# Substitutions in a minibinder against a daunorubicin resistance transporter subunit

The binder covers a surface made of an exposed strand edge and a neighboring hydrophobic patch, bordered by charged side chains. This surface belongs to the target, the ATP-binding protein of a daunorubicin resistance ABC transporter from Ligilactobacillus.

Target sequence: MGLGLVTQKAIYKILRAENQQNKTTIVTTSHYVKDMEQLADRLLILNQGALIFDDDCDQLVNNLVTRKLFDVEYLAKGQIVKVTWSAAELFSKVAELEPENVLTIKQRGVSLEELISQLIEEAR

Starting binder, 71 residues: MSEHERFREVLELIKRIGEKIENSLEVHFYPGGTFKIIARIKDKDGNPKLVYLEEKLSDDTERIYDEVLNN

Modelled complex:
């Protein structure tokens, strides 16, 4: 377990806002010990009836750091274009560019909103 | 090897390094085939460490990989 109670409350707040916008349904279970300091031990996230996540809350957080996105800047028609690509897209997308036009590639983890979007795409 | 193939090897390098680190990786490309790598890694004791390298697209990507991760 790598989450504090405050972090989990912040995650729930973001997930509930996402639910209002993208028709996701969040089902949580609390696993109380005698301390009653509650953490959702398990999260089920449904999007339009499809189960897109079913694991411990800690696994949702782990996905935020282990999934990778790439912020790429390149020149097109004399202008800087900024895009964000997945690891799977990186090769095919950058290969379509002339190397001299690629300015930066920055690798990072994902935001919670980005993770939810990835999970929705994977469930299709 | 062509310029596109060399660039593709650097993309593989970026992806491979990124899979091994928990922190950020930035790569900046410059005219003339030079690029810079800025990686925030953890050393063998778990302490944060900044690696900064200046390389050329013609350079051996396996050496660069080792230098970033084993520095």
């Amino acid at each position: 377990m790598g989450l504090g109670l405050v972090t989990q409350k912040a995650i729930y707040k973001i997930l509930r806002a996402e639910n209002q916008q993208n028709k996701t349904t969040i089902v949580t279970t609390s696993h109380y010990v005698k301390d009653m300091e509650q953490l959702a031990d398990r999260l089920l996230i449904l999007n339009q009836g499809a189960l897109i996540f079913d694991d411990d809350c800690d696994q949702l957080v782990n996905n935020l750091v282990t999934r990778k996105l790439f912020d790429v800047e390149y020149l097109a028609k004399g202008q800087i274009v900024k895009v964000t690509w997945s690891a799977a897209e990186l090769f095919s997308k950058v290969a379509e560019l002339e190397p001299e036009n690629v300015l930066t590639i920055k690798q990072r983890g994902v935001s919670l909103e980005e993770l939810i979007s990835q999970l929705i795409e994977e469930a299709r | 090897m062509s310029e596109h193939e060399r660039f593709r090897e650097v993309l593989e390098l970026i992806k491979r390094i990124g899979e091994k680190i928990e922190n950020s990786l930035e790569v900046h490309f410059y005219p003339g085939g030079t690029f810079k790598i800025i990686a925030r890694i953890k050393d063998k004791d778990g302490n944060p460490k900044l690696v900064y390298l200046e390389e050329k697209l013609s350079d051996d990507t396996e050496r660069i990989y080792d230098e970033v991760l084993n520095n």

All structures and binding outcomes here are predicted by computation, and none comes from an assay.

The binder's first strand runs along the target's strand edge, with L25, V27 and F29 forming backbone hydrogen bonds to target Q107, I105 and L103, respectively. Its first helix lies across target F91, V94, P99 and V102. Each mutant is made from, and compared with, the parent: the best design up to that point.

## 1. H4→I and F29→L

Combining H4→I with F29→L gives a large predicted loss. In the parent, helix residue H4 rests on target P99, while F29 sits against target V102, L103 and I105. The mutant cannot be placed reliably. Leucine may fill the phenyl ring's space poorly, but the two effects cannot be separated.

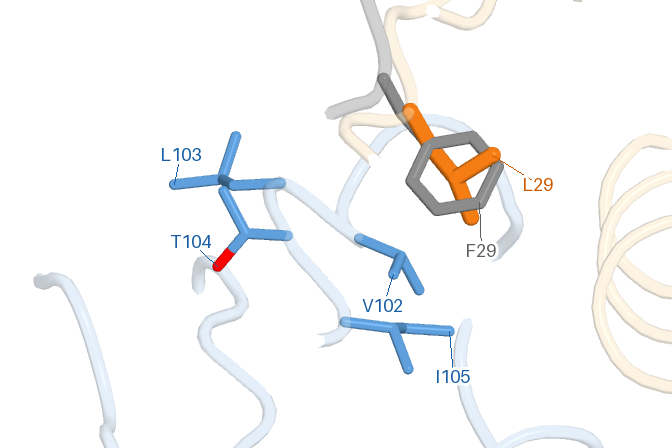
F29→L near target V102, L103, T104 and I105, with the mutant overlaid on the parent's pose, the old side chain gray, the new one orange and target residues blue. These views use one predicted model apiece and draw its polar contacts as dashes; some don't hold up in repeat predictions, and the text doesn't count them.

## 2. V27→L

The V27→L mutant is expected to be a weaker binder. Its backbone hydrogen bond with target I105 persists, so the contacts do not explain the loss. Valine branches at its β-carbon, which favors strand geometry, and leucine may support the strand less well.

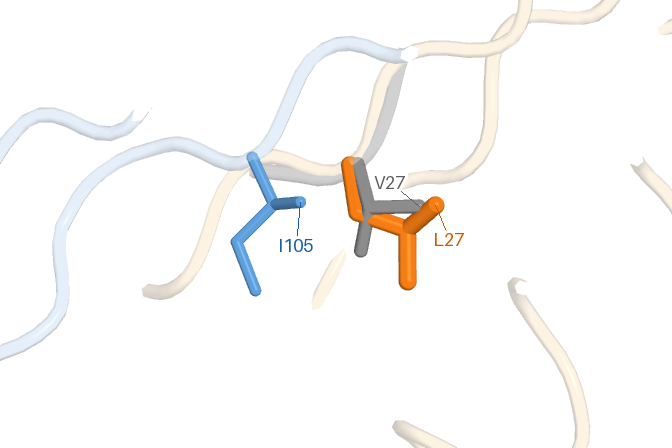
V27→L beside target I105.

## 3. E26→L and V27→L

Together, E26→L and V27→L bring a large predicted loss. The parent's E26 lies against target K106, whereas the mutant has no dependable binding geometry. Since V27→L alone costs less, E26→L appears to add harm, perhaps by removing a negative charge beside the lysine.

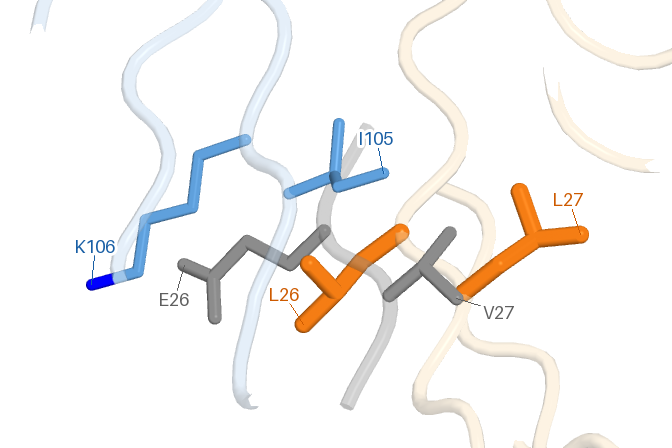
E26→L and V27→L near target I105 and K106, overlaid on the parent's pose.

## 4. G18→S

With G18→S, the design is expected to be a stronger binder. The glycine, in the first helix, only grazes target K68 and Q107. Serine makes a backbone hydrogen bond to K68 and contacts target F70. Binder L25 also settles against Q107, although E12 and I14 lose their contacts with target F91 and I105. A small side chain plausibly closes a gap and makes the helix less flexible. This mutant becomes the parent.

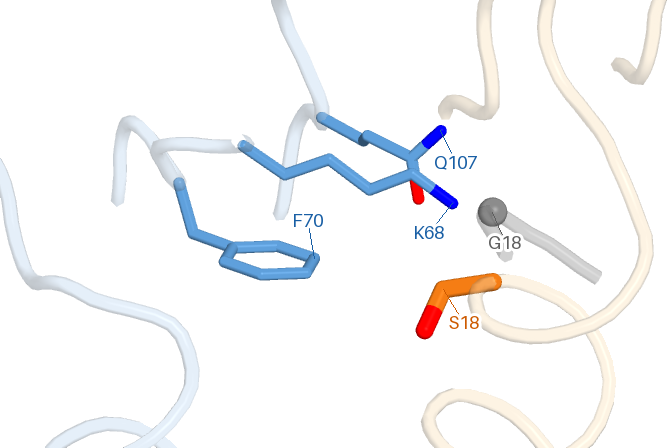
G18→S among target K68, F70 and Q107.

## 5. H4→F and F29→P

Pairing H4→F with F29→P is expected to make a much weaker binder. In the parent, H4 touches target P99 and hydrogen-bonds to E98, and F29 pairs with target L103. No trustworthy complex emerges for the mutant. Proline lacks the amide hydrogen used in strand pairing, making it a likely, though unisolated, cause.

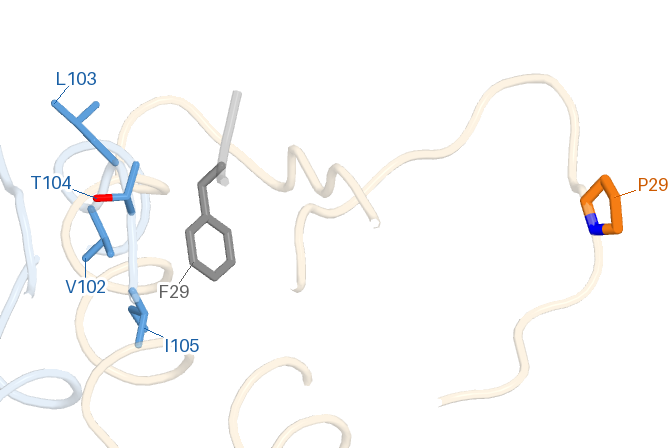
F29→P near target V102, L103, T104 and I105, overlaid on the parent's pose.

## 6. F7→R and I14→Y

The substitutions F7→R and I14→Y yield a predicted gain. Binder position 7 exchanges target V94 and V102 for E100 while keeping P99, which puts a positive charge near an acid. Where I14 scarcely reaches target I105, tyrosine lies against F70, F91 and I105 and hydrogen-bonds to the Q107 backbone.

Nearby, binder H4 shifts its hydrogen bond from target E98 to E100, binder R8 meets P99, and binder E3 leaves both P99 and the like-charged E100. Fuller packing and better charge matching may both contribute. Both substitutions are carried forward.

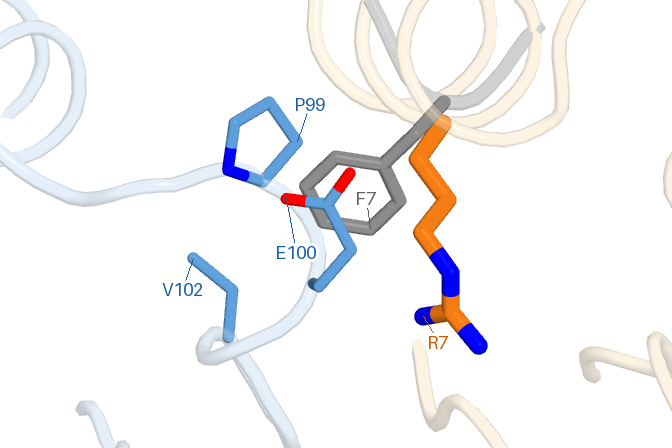
F7→R near target P99, E100 and V102, with the old binder overlaid on the new pose.

## 7. N23→G and V27→I

A mutant bearing N23→G and V27→I is expected to be a stronger binder. The contacts offer no explanation: loop position 23 keeps its backbone hydrogen bond to target Q107, and position 27 still pairs with and leans on target I105. Glycine may ease the turn into the strand, and isoleucine, unlike leucine, adds bulk while retaining β-branching. The pair joins the parent, with neither credited alone.

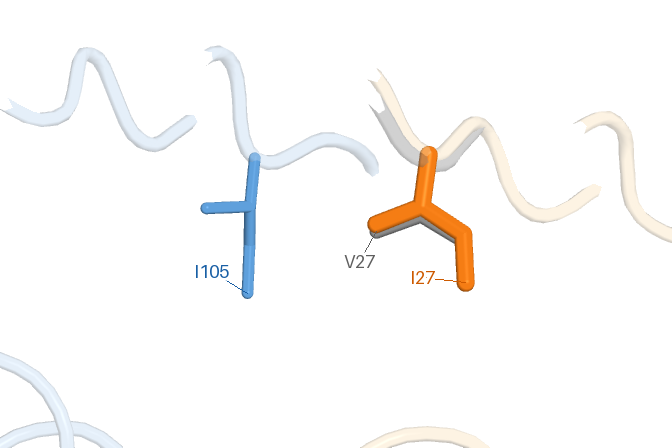
V27→I beside target I105.

## 8. Y14→I and I21→V

Introducing Y14→I and I21→V produces a predicted loss. Isoleucine merely brushes target F91, giving up the tyrosine's packing and hydrogen bond, and binder I27 no longer packs against target I105. V21 keeps the backbone bond to target K68 and adds one to Q107, while binder S18 gains contact with target F70. These additions apparently cannot replace the ring.

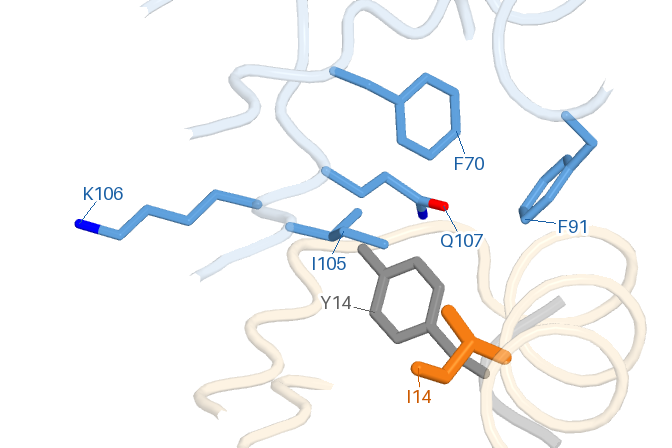
Y14→I among target F70, F91, I105, K106 and Q107.

## 9. L25→Y

On its own, L25→Y causes a large predicted loss. Backbone pairing with target Q107 survives, but leucine's packing against that residue disappears. The rigid, larger ring may fit poorly at this end of the strand, though so modest a contact change hardly accounts for the size of the effect.

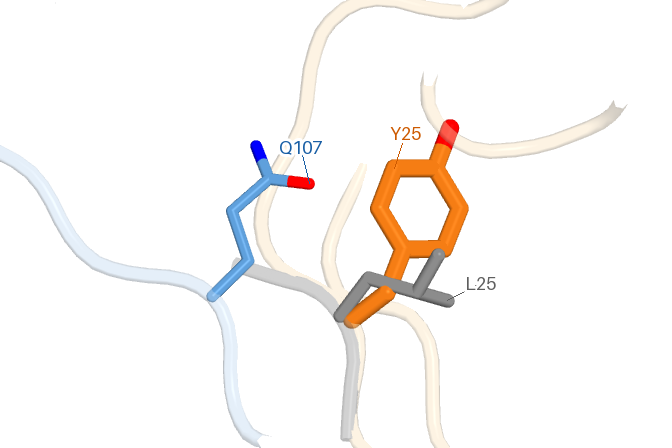
L25→Y beside target Q107.

## 10. R8→S and L11→E

With R8→S and L11→E, a much weaker binder is expected. Serine loses the arginine's contact with target P99. Leucine covers target V94, P99 and V102, whereas glutamate only skims F91 and V94. Binder H4 also stops packing against target E100. New hydrogen bonds, from binder R7 to the P99 backbone and binder H28 to target T104, do not compensate. A charge facing the hydrophobic patch is probably costly, although R8→S may share the blame.

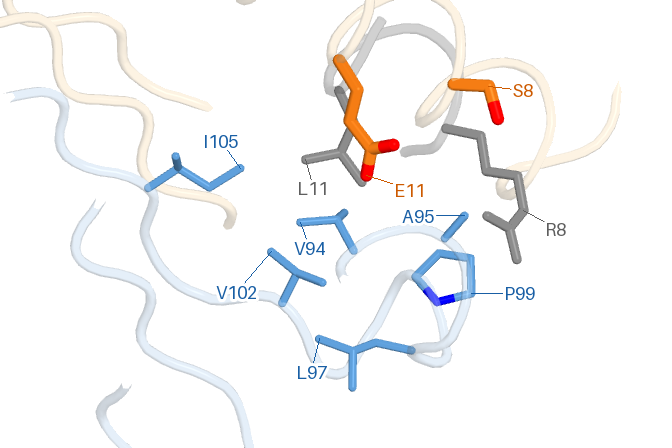
L11→E and R8→S near target V94, A95, L97, P99, V102 and I105.

## 11. E26→R and F29→D

The combination of E26→R and F29→D gives a large predicted loss. The parent's E26 adjoins target K106 and its F29 covers target V102 and L103, but the mutant's placement is uncertain. In the parent's geometry, arginine would face a like charge and aspartate a nonpolar surface, and either could be disruptive.

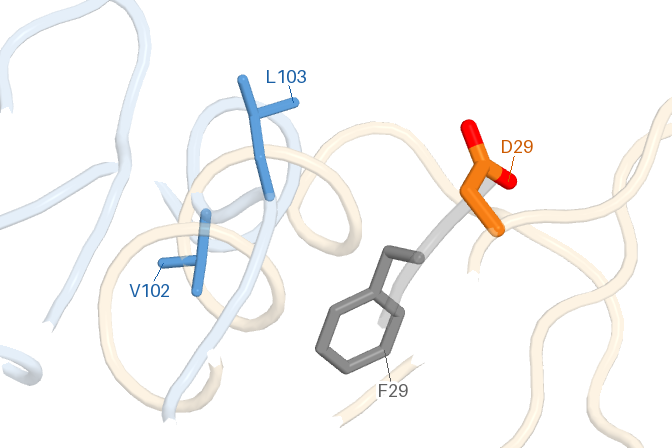
F29→D near target V102 and L103, overlaid on the parent's pose.

## 12. H4→E and S24→E

H4→E with S24→E leaves predicted binding about unchanged. E4 keeps the contact with target P99, loses those with E100 and approaches the like-charged E98, while binder L11 slips off P99. Position 24 hardly meets target Q107 in either form. The histidine's hydrogen bond thus seems dispensable. The parent is retained.

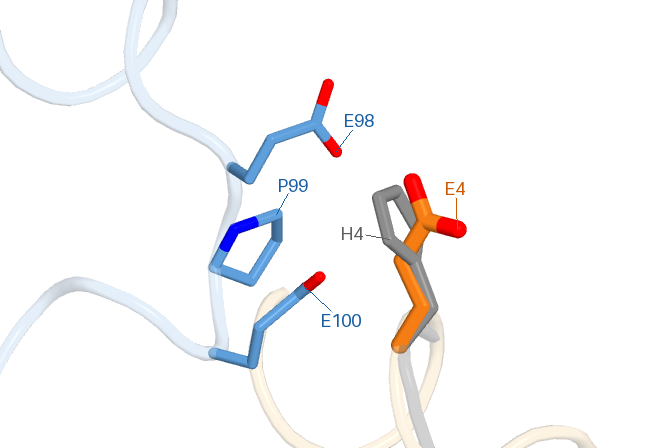
H4→E near target E98, P99 and E100.

## 13. H4→E and Y14→L

When H4→E accompanies Y14→L, the design is expected to be a much weaker binder. E4 again sits on target P99 near E98. Leucine keeps only target I105 among the tyrosine's partners, and binder L11 and I27 also lose packing. Because H4→E is tolerated in mutant 12, the missing tyrosine is the likelier cause.

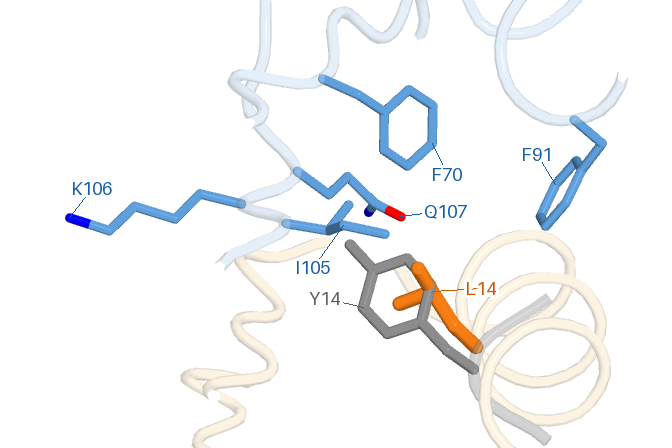
Y14→L among target F70, F91, I105, K106 and Q107.

## 14. R7→V and F29→L

For R7→V with F29→L, the result is a large predicted loss. The parent's R7 contacts target P99 and E100, and its F29 contacts V102 and L103. The mutant's model is too uncertain to assign contacts. F29→L also appears in mutant 1, which suggests that the ring matters, but the lost positive charge could count too.

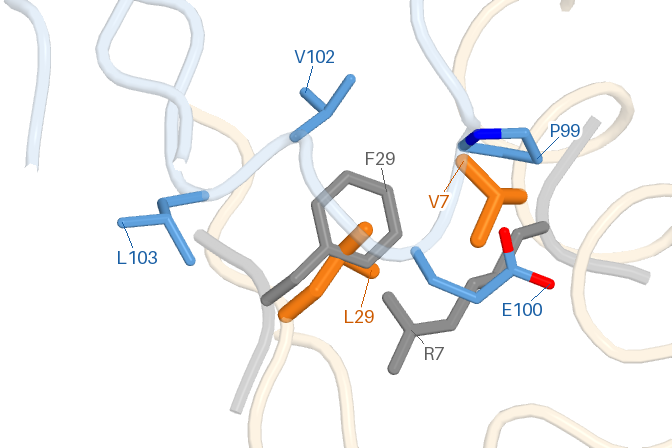
F29→L and R7→V near target P99, E100, V102 and L103, overlaid on the parent's pose.

## 15. R8→Y and K15→N

The R8→Y and K15→N mutant is expected to be a weaker binder. The positions keep their respective target partners, P99 and F91, but binder Y14 loses contact with F91. The long lysine may help seat that tyrosine, or removing positive charges may reduce attraction to the target's acidic residues.

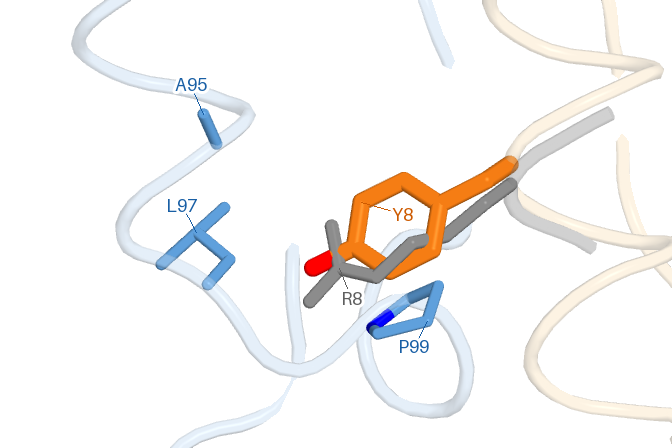
R8→Y near target A95, L97 and P99.

## 16. L25→A and E26→K

Making L25→A and E26→K leads to a large predicted loss. Alanine preserves the backbone bond with target Q107 but not the packing. K26 lies against target T104 and K106, putting a base beside a base. Binder H28 trades packing on T104 for a hydrogen bond, and S18 gains contact with target F70. Lost bulk and reversed charge are both plausible causes.

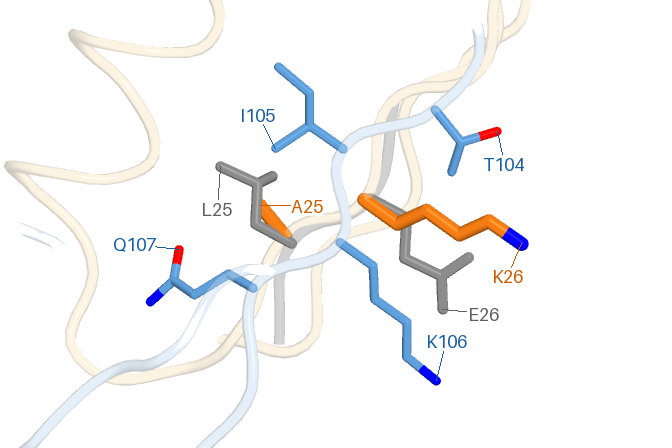
L25→A and E26→K along target T104, I105, K106 and Q107.

## 17. S24→E

By itself, S24→E makes no appreciable difference to predicted binding. Serine and glutamate alike have only glancing contact with target Q107, which suggests a peripheral position. The substitution is not kept.

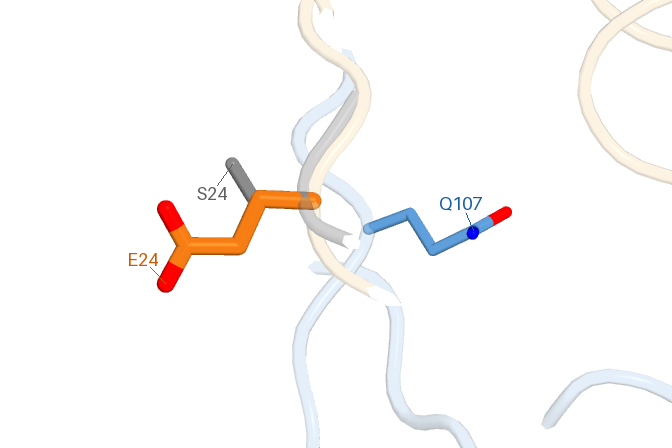
S24→E beside target Q107.

## What the target asks of a binder

The best design is mutant 7, which carries F7→R, I14→Y, G18→S, N23→G and V27→I. It is expected to be a much stronger binder than the starting design, and its interface is modelled with confidence.

Final sequence: MSEHERRREVLELYKRISEKIEGSLEIHFYPGGTFKIIARIKDKDGNPKLVYLEEKLSDDTERIYDEVLNN

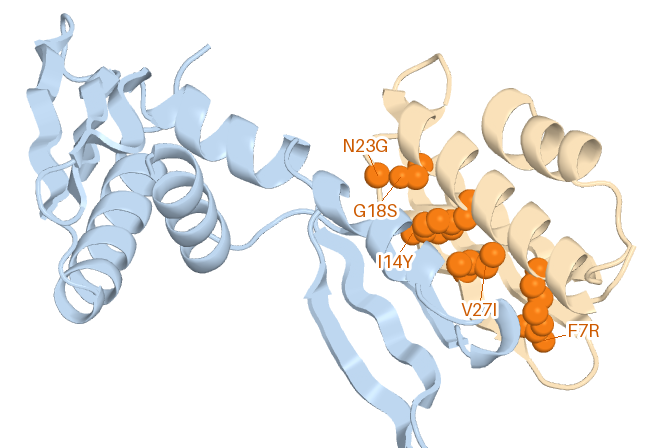
The final complex, with the target pale blue, the binder pale orange and side chains that differ from the start as orange spheres.

The predictions favor a binder strand paired with target L103, I105 and Q107. It does best with leucine at 25, glutamate at 26 beside target K106, a β-branched residue at 27 and phenylalanine at 29. The evidence for positions 26 and 29 comes only from double substitutions.

On the binder's helix, they favor leucine at 11 over the hydrophobic patch, tyrosine at 14 spanning target F70, F91 and I105, and serine over glycine at 18. Basic residues at 7, 8 and 15, and glycine at loop position 23, accompany the best result. Of these preferences, only the serine is tested alone. Positions 4 and 24 tolerate glutamate.

The predictions disfavor tyrosine at 25 and leucine at 27. They also go against mutants that put a charge at 11, an aliphatic residue at 14, a base at 26, or leucine, proline or aspartate at 29.